A tryptophan on a loop, followed directly by two acidic residues, marked the site on this target, a putative N-acetylmannosamine-6-phosphate 2-epimerase from Bacillales. The binder was an 84-residue minibinder. All structures and effects described here came from a structural model and, though plausible, were never verified by experiment.

Target sequence: MINSLKRKLIVSCQAWEDTPFYGANYMHAMAESALMAGAGGIRANGPENIREIKKTVKLPMIGIYKLPDARGIKIITPNFEAARELAEAGAEIIAIDATREARSNDEELAEFIEEIKAKLKVLVMADISNFDEGVRAEKAGANLVATTMSGYTSYTKKTEGPDLELIKQLAAVVAIPIIGEGRYANPAQVNQALDLGAHSVVVGTSITAPWEIAARFVRAITP

Starting binder: KVKDFIFDYDDEEYFENSPDVTIADLEILIERLQLRLAYMISKYKAEKDPKKKAQIKKIIMRLEARIQKTIKRLEKEKKKKKKQ

The predicted pose of the binder on its target:
């Protein structure tokens, strides 16, 4: 499974209730479009969307489930029950928020990852924001790390584009596959991430959010 | 220059709560939310099924709350910049 993703594009298929693309049928169409274009994997939110996609799209599935944690803060896959629903829907890889902001206790992170792996028989991707969290995630037993949260924690600086430096830093130290994710706007950035040591790259908004893509073009038009 | 930088739509909630956002980023976020609000208001006006119409209204209310929160955040960040 992980080797089949090497140097592949992963397409993130997500749309919320305030867009024209809200609905499992639209998530399915996004994933079919990714398959048609030669993408190597899908990232999708929630068991309903994942089940719908898996009916016809046989690509590796990275499942997430954005739900409130015990603090009431929406995070990626906050608990085992969320992970179980994703696995039952057919996700082969489950991504979790592995930032210190979401999960400050190292032992609890390791126990959470081990429970998912042992009970659900799936792979775990750790969505992290910085180098320390990537090293921690590997030590905790994650199968993959992804730069998803870089710039989205109180202690990380948002880069204008993807955080390519983080990929380079992780590639020097961690042995598990590194997934570039977050703020990819064009194919050149995808190739840059792969050249720096990313195993694969996830692209979302720049592929699957046409309302955002169209808005960028509209904003460029001056009166 | 044309702003072709994209922060991911599906990660907006993490972005909204980040202390390291710029004034320009908050302005882009407000614009994005306002576009979706306008779209949902249009859907609300066109919807005839009372149950679906009520569901759309709830979405509108959540968008309005997010926009107000972001405007307050923008105003706070502008005051910080003036103070410095």

Each step made one or more replacements in the working design, the highest-ranked binder up to that point.

The first step, p.Leu63Phe, changed a leucine in the binder's third helix that rested against target Asp18. Predicted binding was reduced. Phenylalanine still met Asp18, but binder Ile59 no longer did, suggesting that the ring disturbed the neighboring packing.

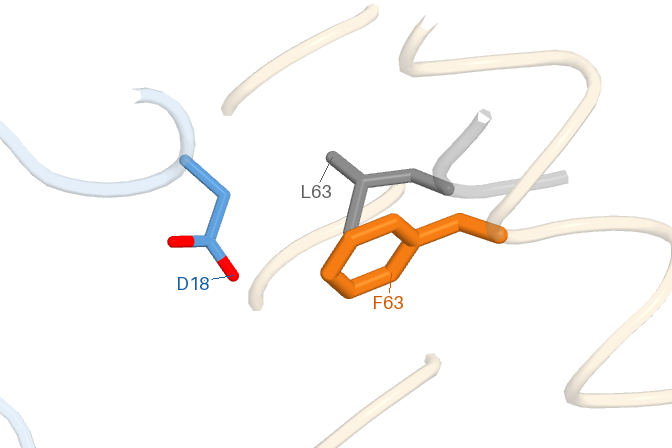
The replacement p.Leu63Phe beside target Asp18, with the old side chain gray, the new one orange and target residues blue. Here and below, any dashes link polar atoms that lie close in one sampled model; the discussion ignores those that don't recur across predictions.

In the first helix, p.Tyr9Met replaced a ring lying against target Ala15, Trp16, Thr19 and Trp211. The change was predicted to be harmless but was not kept. Methionine retained most of that packing and reached target Gln14, so a flexible hydrophobic chain apparently sufficed in this pose.

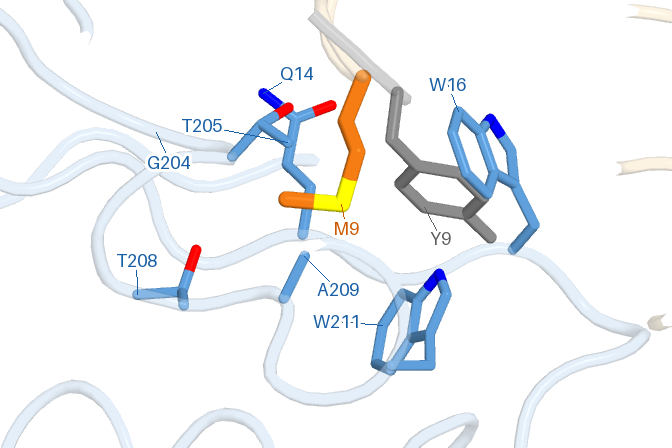
The site of p.Tyr9Met, with target Gln14, Trp16, Thr205 and Trp211.

With p.Leu63His, the leucine against target Asp18 was changed again. The design ranked about the same and was set aside. Histidine both touched and hydrogen-bonded to Asp18; a polar ring may have suited the carboxylate better than phenylalanine had.

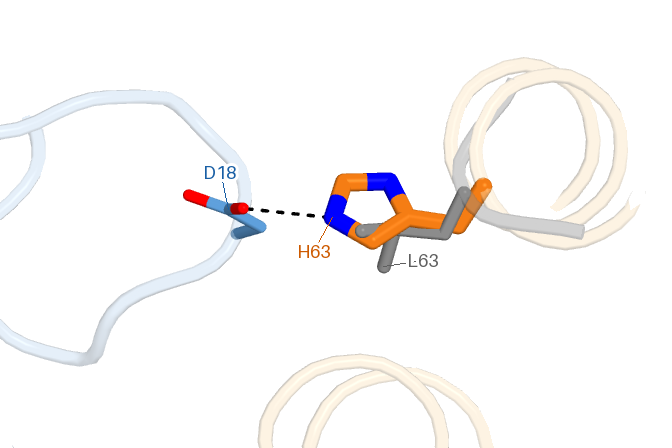
Target Asp18 and the replacement p.Leu63His.

Next, p.Tyr14Glu removed a first-helix tyrosine that contacted target Ile75, Met149 and Tyr152 and hydrogen-bonded to Asp97 and the Ile76 backbone. The result was a predicted loss. Glutamate kept only the Met149 contact, and its charge was probably unwelcome near target Asp97.

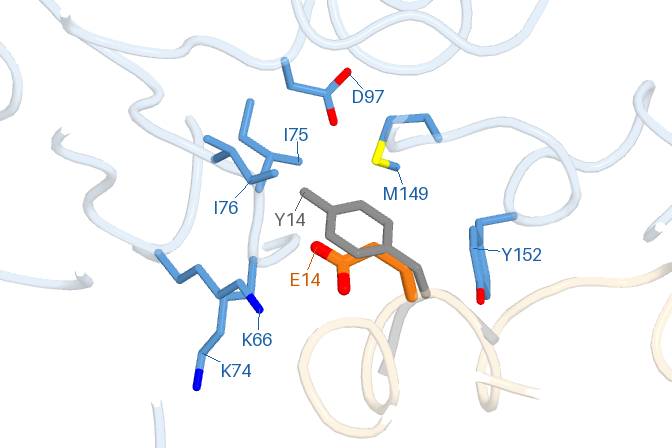
The replacement p.Tyr14Glu among target Ile75, Ile76, Asp97, Met149 and Tyr152.

In the binder's opening loop, p.Ile6Ser changed a residue that only grazed target Arg183. Predicted binding was unchanged, and isoleucine stayed. The serine backbone hydrogen-bonded to target Lys158, perhaps offsetting a bond lost between binder Tyr14 and target Asp97.

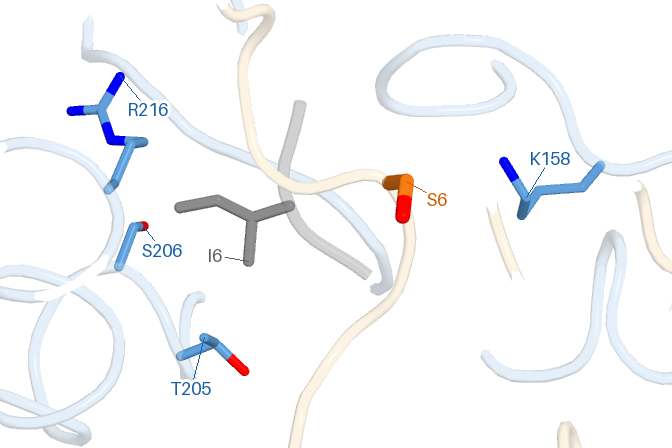
A view of p.Ile6Ser with target Lys158, Thr205, Ser206 and Arg216.

One step combined p.Tyr14Pro, p.Arg62Gln and p.Arg66Phe, replacing the well-packed tyrosine, an arginine paired with target Glu17 and another at the edge of target Asp18. This design was expected to be a weaker binder. It adopted a different pose, with proline brushing target Lys158 and the other new residues making no lasting contact. Helix strain from proline or the missing salt bridge could have contributed.

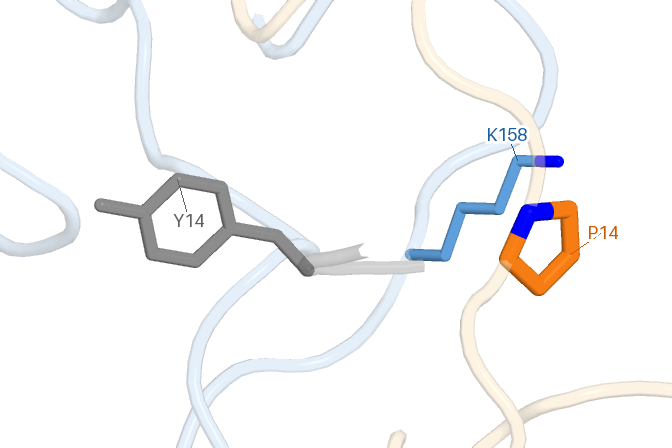
The replacement p.Tyr14Pro near target Lys158, with the old binder laid onto the new pose.

The same tyrosine changed in p.Tyr14Arg, alongside p.Ser18Glu and p.Met40Gly. The serine had skimmed target Gly151 and Thr153, and the methionine had leaned on target Asp18. The set was predicted to be neutral and was not adopted. Arginine paired with target Asp97 and Glu101, glutamate met target Tyr152, and glycine made no steady contact. These gains may have balanced contacts lost by binder residues 9 and 40.

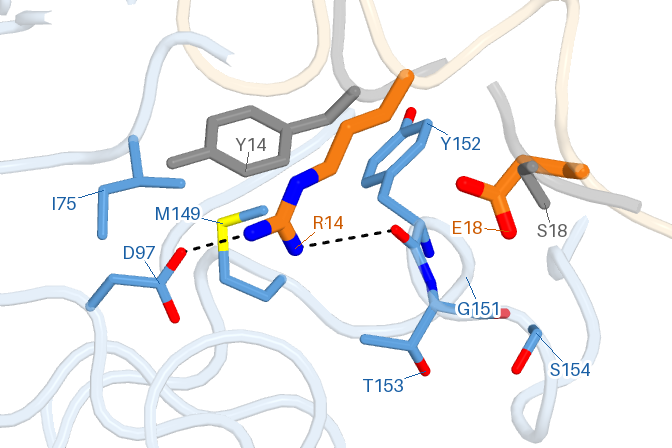
The replacements p.Tyr14Arg and p.Ser18Glu with target Asp97, Met149, Tyr152 and Thr153.

On its own, p.Tyr14Asn put a small amide in place of the ring between target Ile75, Met149 and Tyr152. Predicted binding was improved, and this became the working design. Asparagine scarcely reached target Lys74, but the pose shifted: binder Ile6 settled against target Arg183 and Ala185, and the backbone of binder Phe7 bonded to target Thr205. The benefit probably came from this repositioning, which a small, uncharged residue may have permitted.

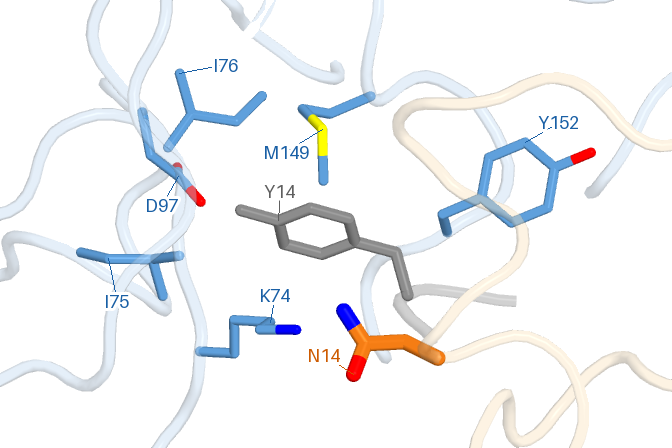
The site of p.Tyr14Asn, with target Lys74, Ile75, Asp97, Met149 and Tyr152.

Then came p.Ile6Leu, p.Glu13Gly and p.Arg32Ala. On the target, the isoleucine had touched Arg183, Ala185 and Arg216, the glutamate had paired with Lys66 and Lys74, and the arginine with Glu212. A large predicted loss followed. The pose shifted, leucine lay against target Glu212 and Arg216, and neither glycine nor alanine held a contact. The missing salt bridges were a plausible cause, though no replacement was isolated.

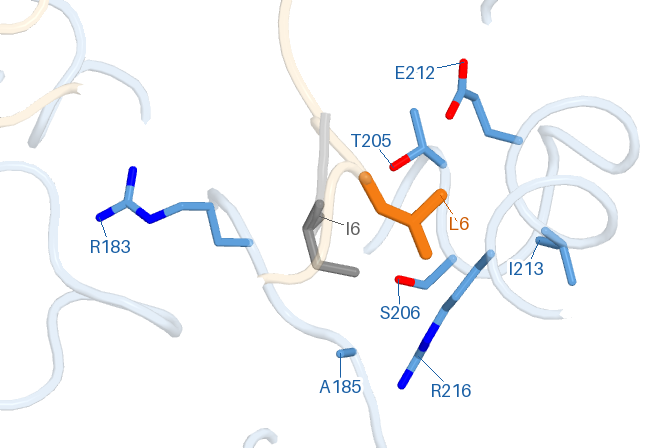
The replacement p.Ile6Leu among target Arg183, Ala185, Glu212 and Arg216.

A loop valine with no stable target contact was the subject of p.Val21Tyr. The ranking hardly moved, so valine remained. Tyrosine reached target Lys158 while binder Phe15 let go of that lysine and target Tyr152, apparently an even trade.

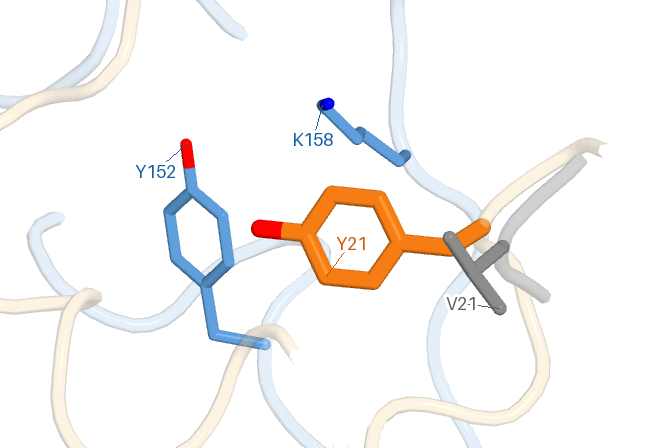
Target Tyr152 and Lys158 beside p.Val21Tyr.

Another step joined p.Asp10Ser, p.Asp25Trp and p.Ile28His. Binder Asp10 had formed salt bridges with target Arg43 and Lys66, binder Asp25 had paired with target Lys158, and the isoleucine had rested on target Arg219. The design ranked far lower. Serine touched target Tyr152, tryptophan lay against Lys158, and histidine only brushed Arg219. Removing acids from so basic a surface likely contributed.

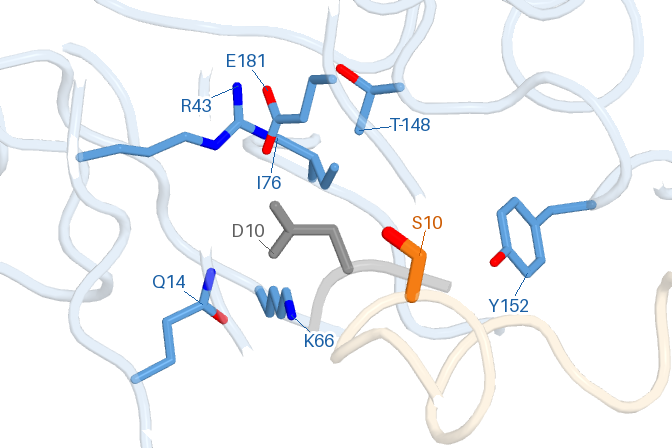
A view of p.Asp10Ser with target Gln14, Arg43, Lys66 and Tyr152.

The aspartate between target Arg43 and Lys66 changed again in p.Asp10Glu, together with p.Pro19Gln and p.Leu63Gly, whose original residues touched target Ser154 and Asp18, respectively. The combination was predicted to be helpful, and all three entered the working design. Glutamate kept the Lys66 bridge, lost Arg43 and lay against target Thr148 and Tyr152, while glycine left the interface. Glutamine met target Tyr155 and bonded backbone to backbone with Thr156. Unlike proline, it had a backbone NH to donate, a possible advantage, although the credit could not be divided.

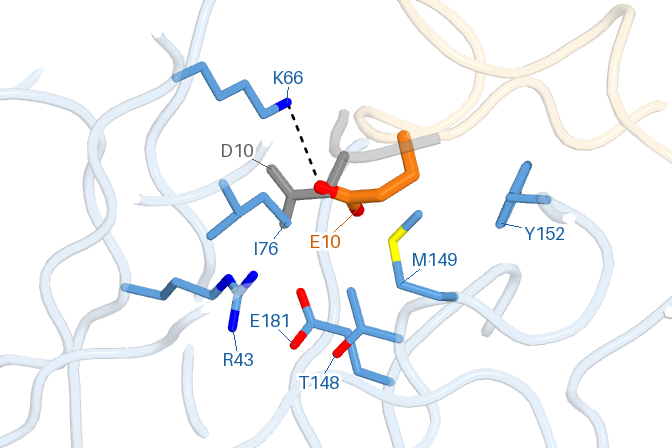
The replacement p.Asp10Glu among target Arg43, Lys66, Thr148 and Tyr152.

The next set was p.Asp11Gly, p.Arg36Leu and p.Arg62His. The aspartate had engaged target Tyr152 and Lys158, binder Arg36 had lain on target Trp16 while pairing with Asp18, and binder Arg62 had paired with target Glu17. Predicted binding was greatly reduced. Leucine still touched Asp18, glycine grazed Tyr152 and histidine held no contact, so lost charge pairing was a likely explanation.

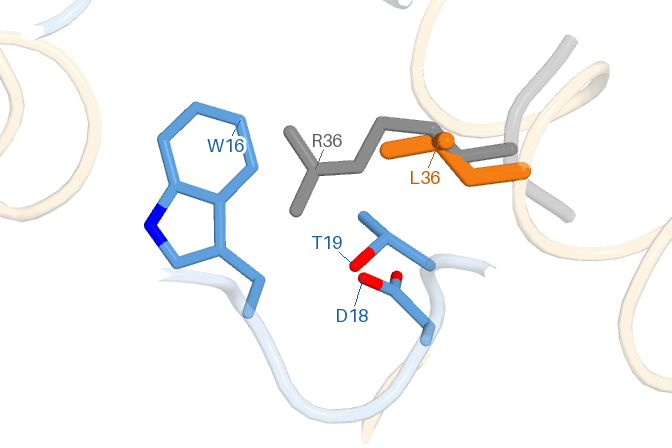
The site of p.Arg36Leu, with target Trp16, Asp18 and Thr19.

Facing the same target loop, p.Glu12Leu, p.Tyr39Arg and p.Arg62His replaced a glutamate against target Trp16, a tyrosine across target Asp18, Thr19 and Pro20, and the arginine paired with target Glu17. The result was expected to be a much weaker binder. Leucine kept the Trp16 contact, the new arginine met Pro20 and the Asp18 backbone, and histidine hydrogen-bonded to Glu17. Losing the ring and the salt bridge may have mattered, but the contacts did not fully explain so large a drop.

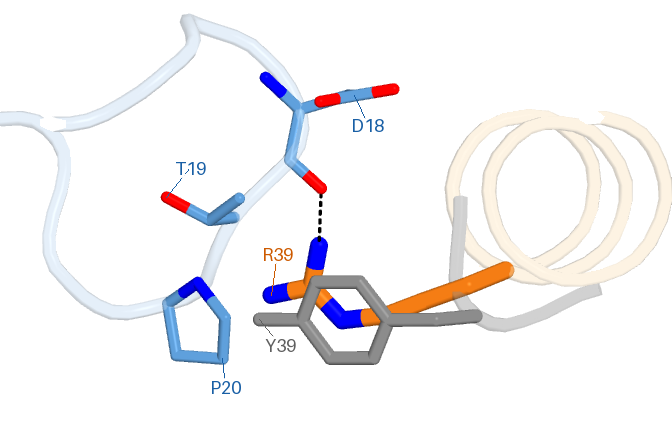
Target Asp18, Thr19 and Pro20 around p.Tyr39Arg.

In p.Lys3His, p.Arg36Gly and p.Ile59Phe, the lysine had touched target Glu160, the arginine target Trp16 and Asp18, and the isoleucine target Glu17 and Asp18. Together they were predicted to be harmful. Histidine and glycine made only glancing contacts, and phenylalanine met target Glu17 and Tyr22. Binder Arg32 took over the Trp16 and Asp18 contacts, possibly cushioning the loss.

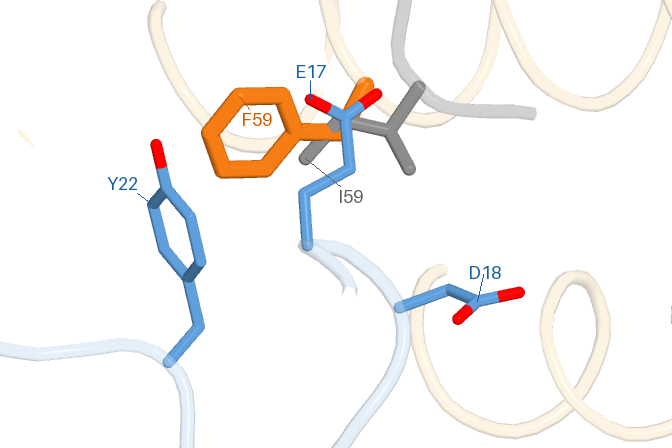
The replacement p.Ile59Phe with target Glu17, Asp18 and Tyr22.

The single replacement p.Gln19Lys changed the loop residue running along target Tyr155 and Thr156. Predicted binding was unchanged, and glutamine was retained. Lysine reproduced both the packing and the backbone hydrogen bond, suggesting that the main chain mattered more here than the charge at the tip.

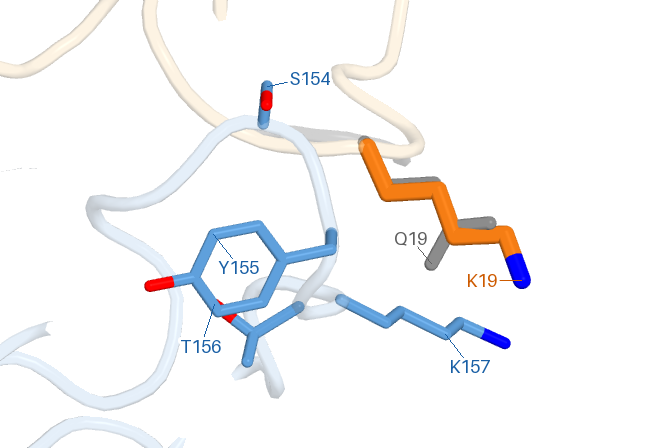
A view of p.Gln19Lys with target Ser154, Tyr155, Thr156 and Lys157.

A further step made p.Phe5Leu, p.Tyr9Phe and p.Glu10Arg. Binder Phe5 had skimmed target Arg216, and the glutamate had paired with target Lys66. The tyrosine by now sat among target Ser12, Gln14, Trp16, Gly204 and Thr205, hydrogen-bonding to Gln14 and Thr208. The predicted loss was large. Leucine and the new phenylalanine made only faint contacts, while arginine paired with target Asp97. Removing the tyrosine hydroxyl and reversing the charge beside Lys66 were both plausible causes.

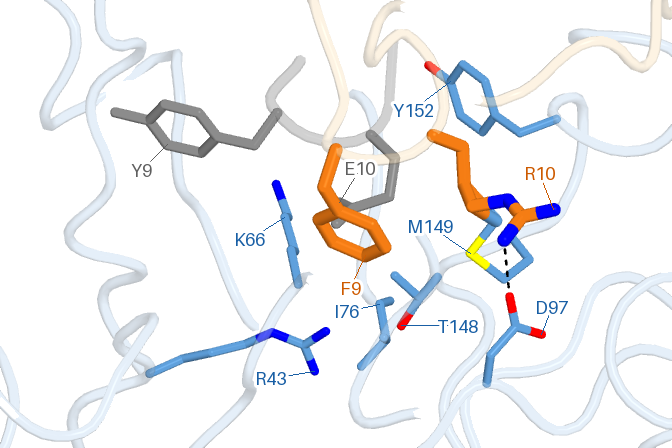
The replacements p.Tyr9Phe and p.Glu10Arg with target Arg43, Lys66, Asp97 and Tyr152.

The set p.Gln19Asn, p.Glu31Ala and p.Arg36Ala changed the glutamine bonded to target Thr156, a glutamate paired with target Arg219 and the arginine on target Trp16 and Asp18. It ranked far below the working design. Asparagine bonded to the backbone of target Ser154 instead, and of the alanines only binder Ala36 kept a contact, with Asp18. Lost salt bridges and the altered loop pairing may each have played a part.

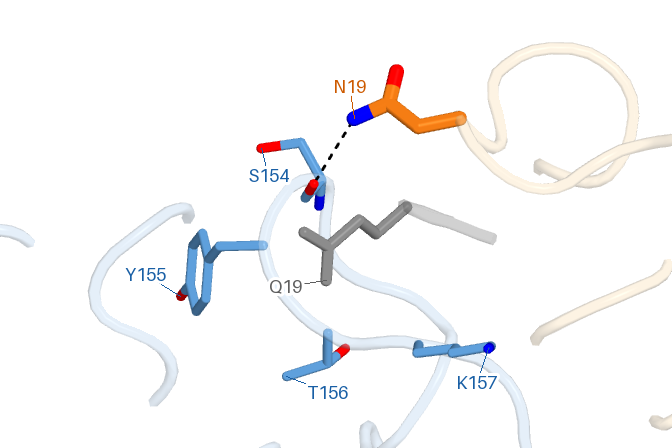
The site of p.Gln19Asn, with target Ser154, Tyr155, Thr156 and Lys157.

The best design overall carried p.Asp10Glu, p.Tyr14Asn, p.Pro19Gln and p.Leu63Gly. It ranked far higher than the start, and its interface was predicted with confidence.

Final binder: KVKDFIFDYEDEENFENSQDVTIADLEILIERLQLRLAYMISKYKAEKDPKKKAQIKKIIMRGEARIQKTIKRLEKEKKKKKKQ

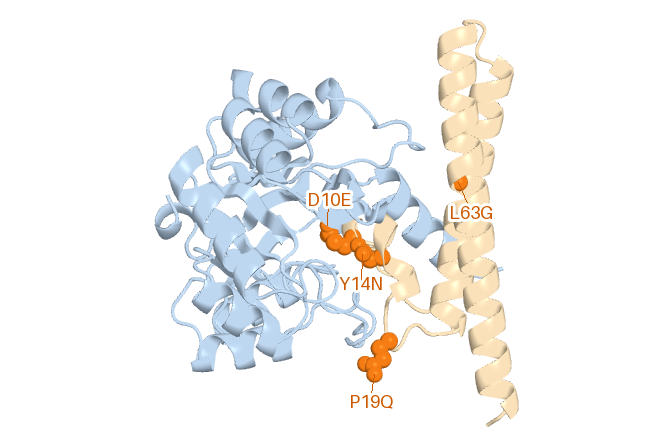
The whole final complex, with the target pale blue, the binder pale orange and side chains that differ from the start as orange spheres.

The predictions favored an acidic first helix, with binder Glu10, Asp11 and Glu13 facing target Lys66, Lys74 and Lys158. Beside them, binder Tyr9 supplied packing and hydrogen bonds near target Trp16 and Thr208, although methionine had served in the starting pose. Binder position 14 did best as a small, neutral asparagine, despite the richer contacts of tyrosine. At binder position 19, either glutamine or lysine supported backbone pairing with target Thr156.

Along the other helices, the favored arrangement set binder Arg32, Arg36 and Arg62 against target Glu212, Asp18 and Glu17, binder Glu31 against target Arg219, and the ring of binder Tyr39 over target Pro20. The predictions disfavored glutamate at binder position 14 and phenylalanine at 63, each tested alone. They also disfavored sets that removed the acid at binder position 10 or stripped away those arginines, evidence that supported the overall pattern of complementary charges more firmly than any single salt bridge.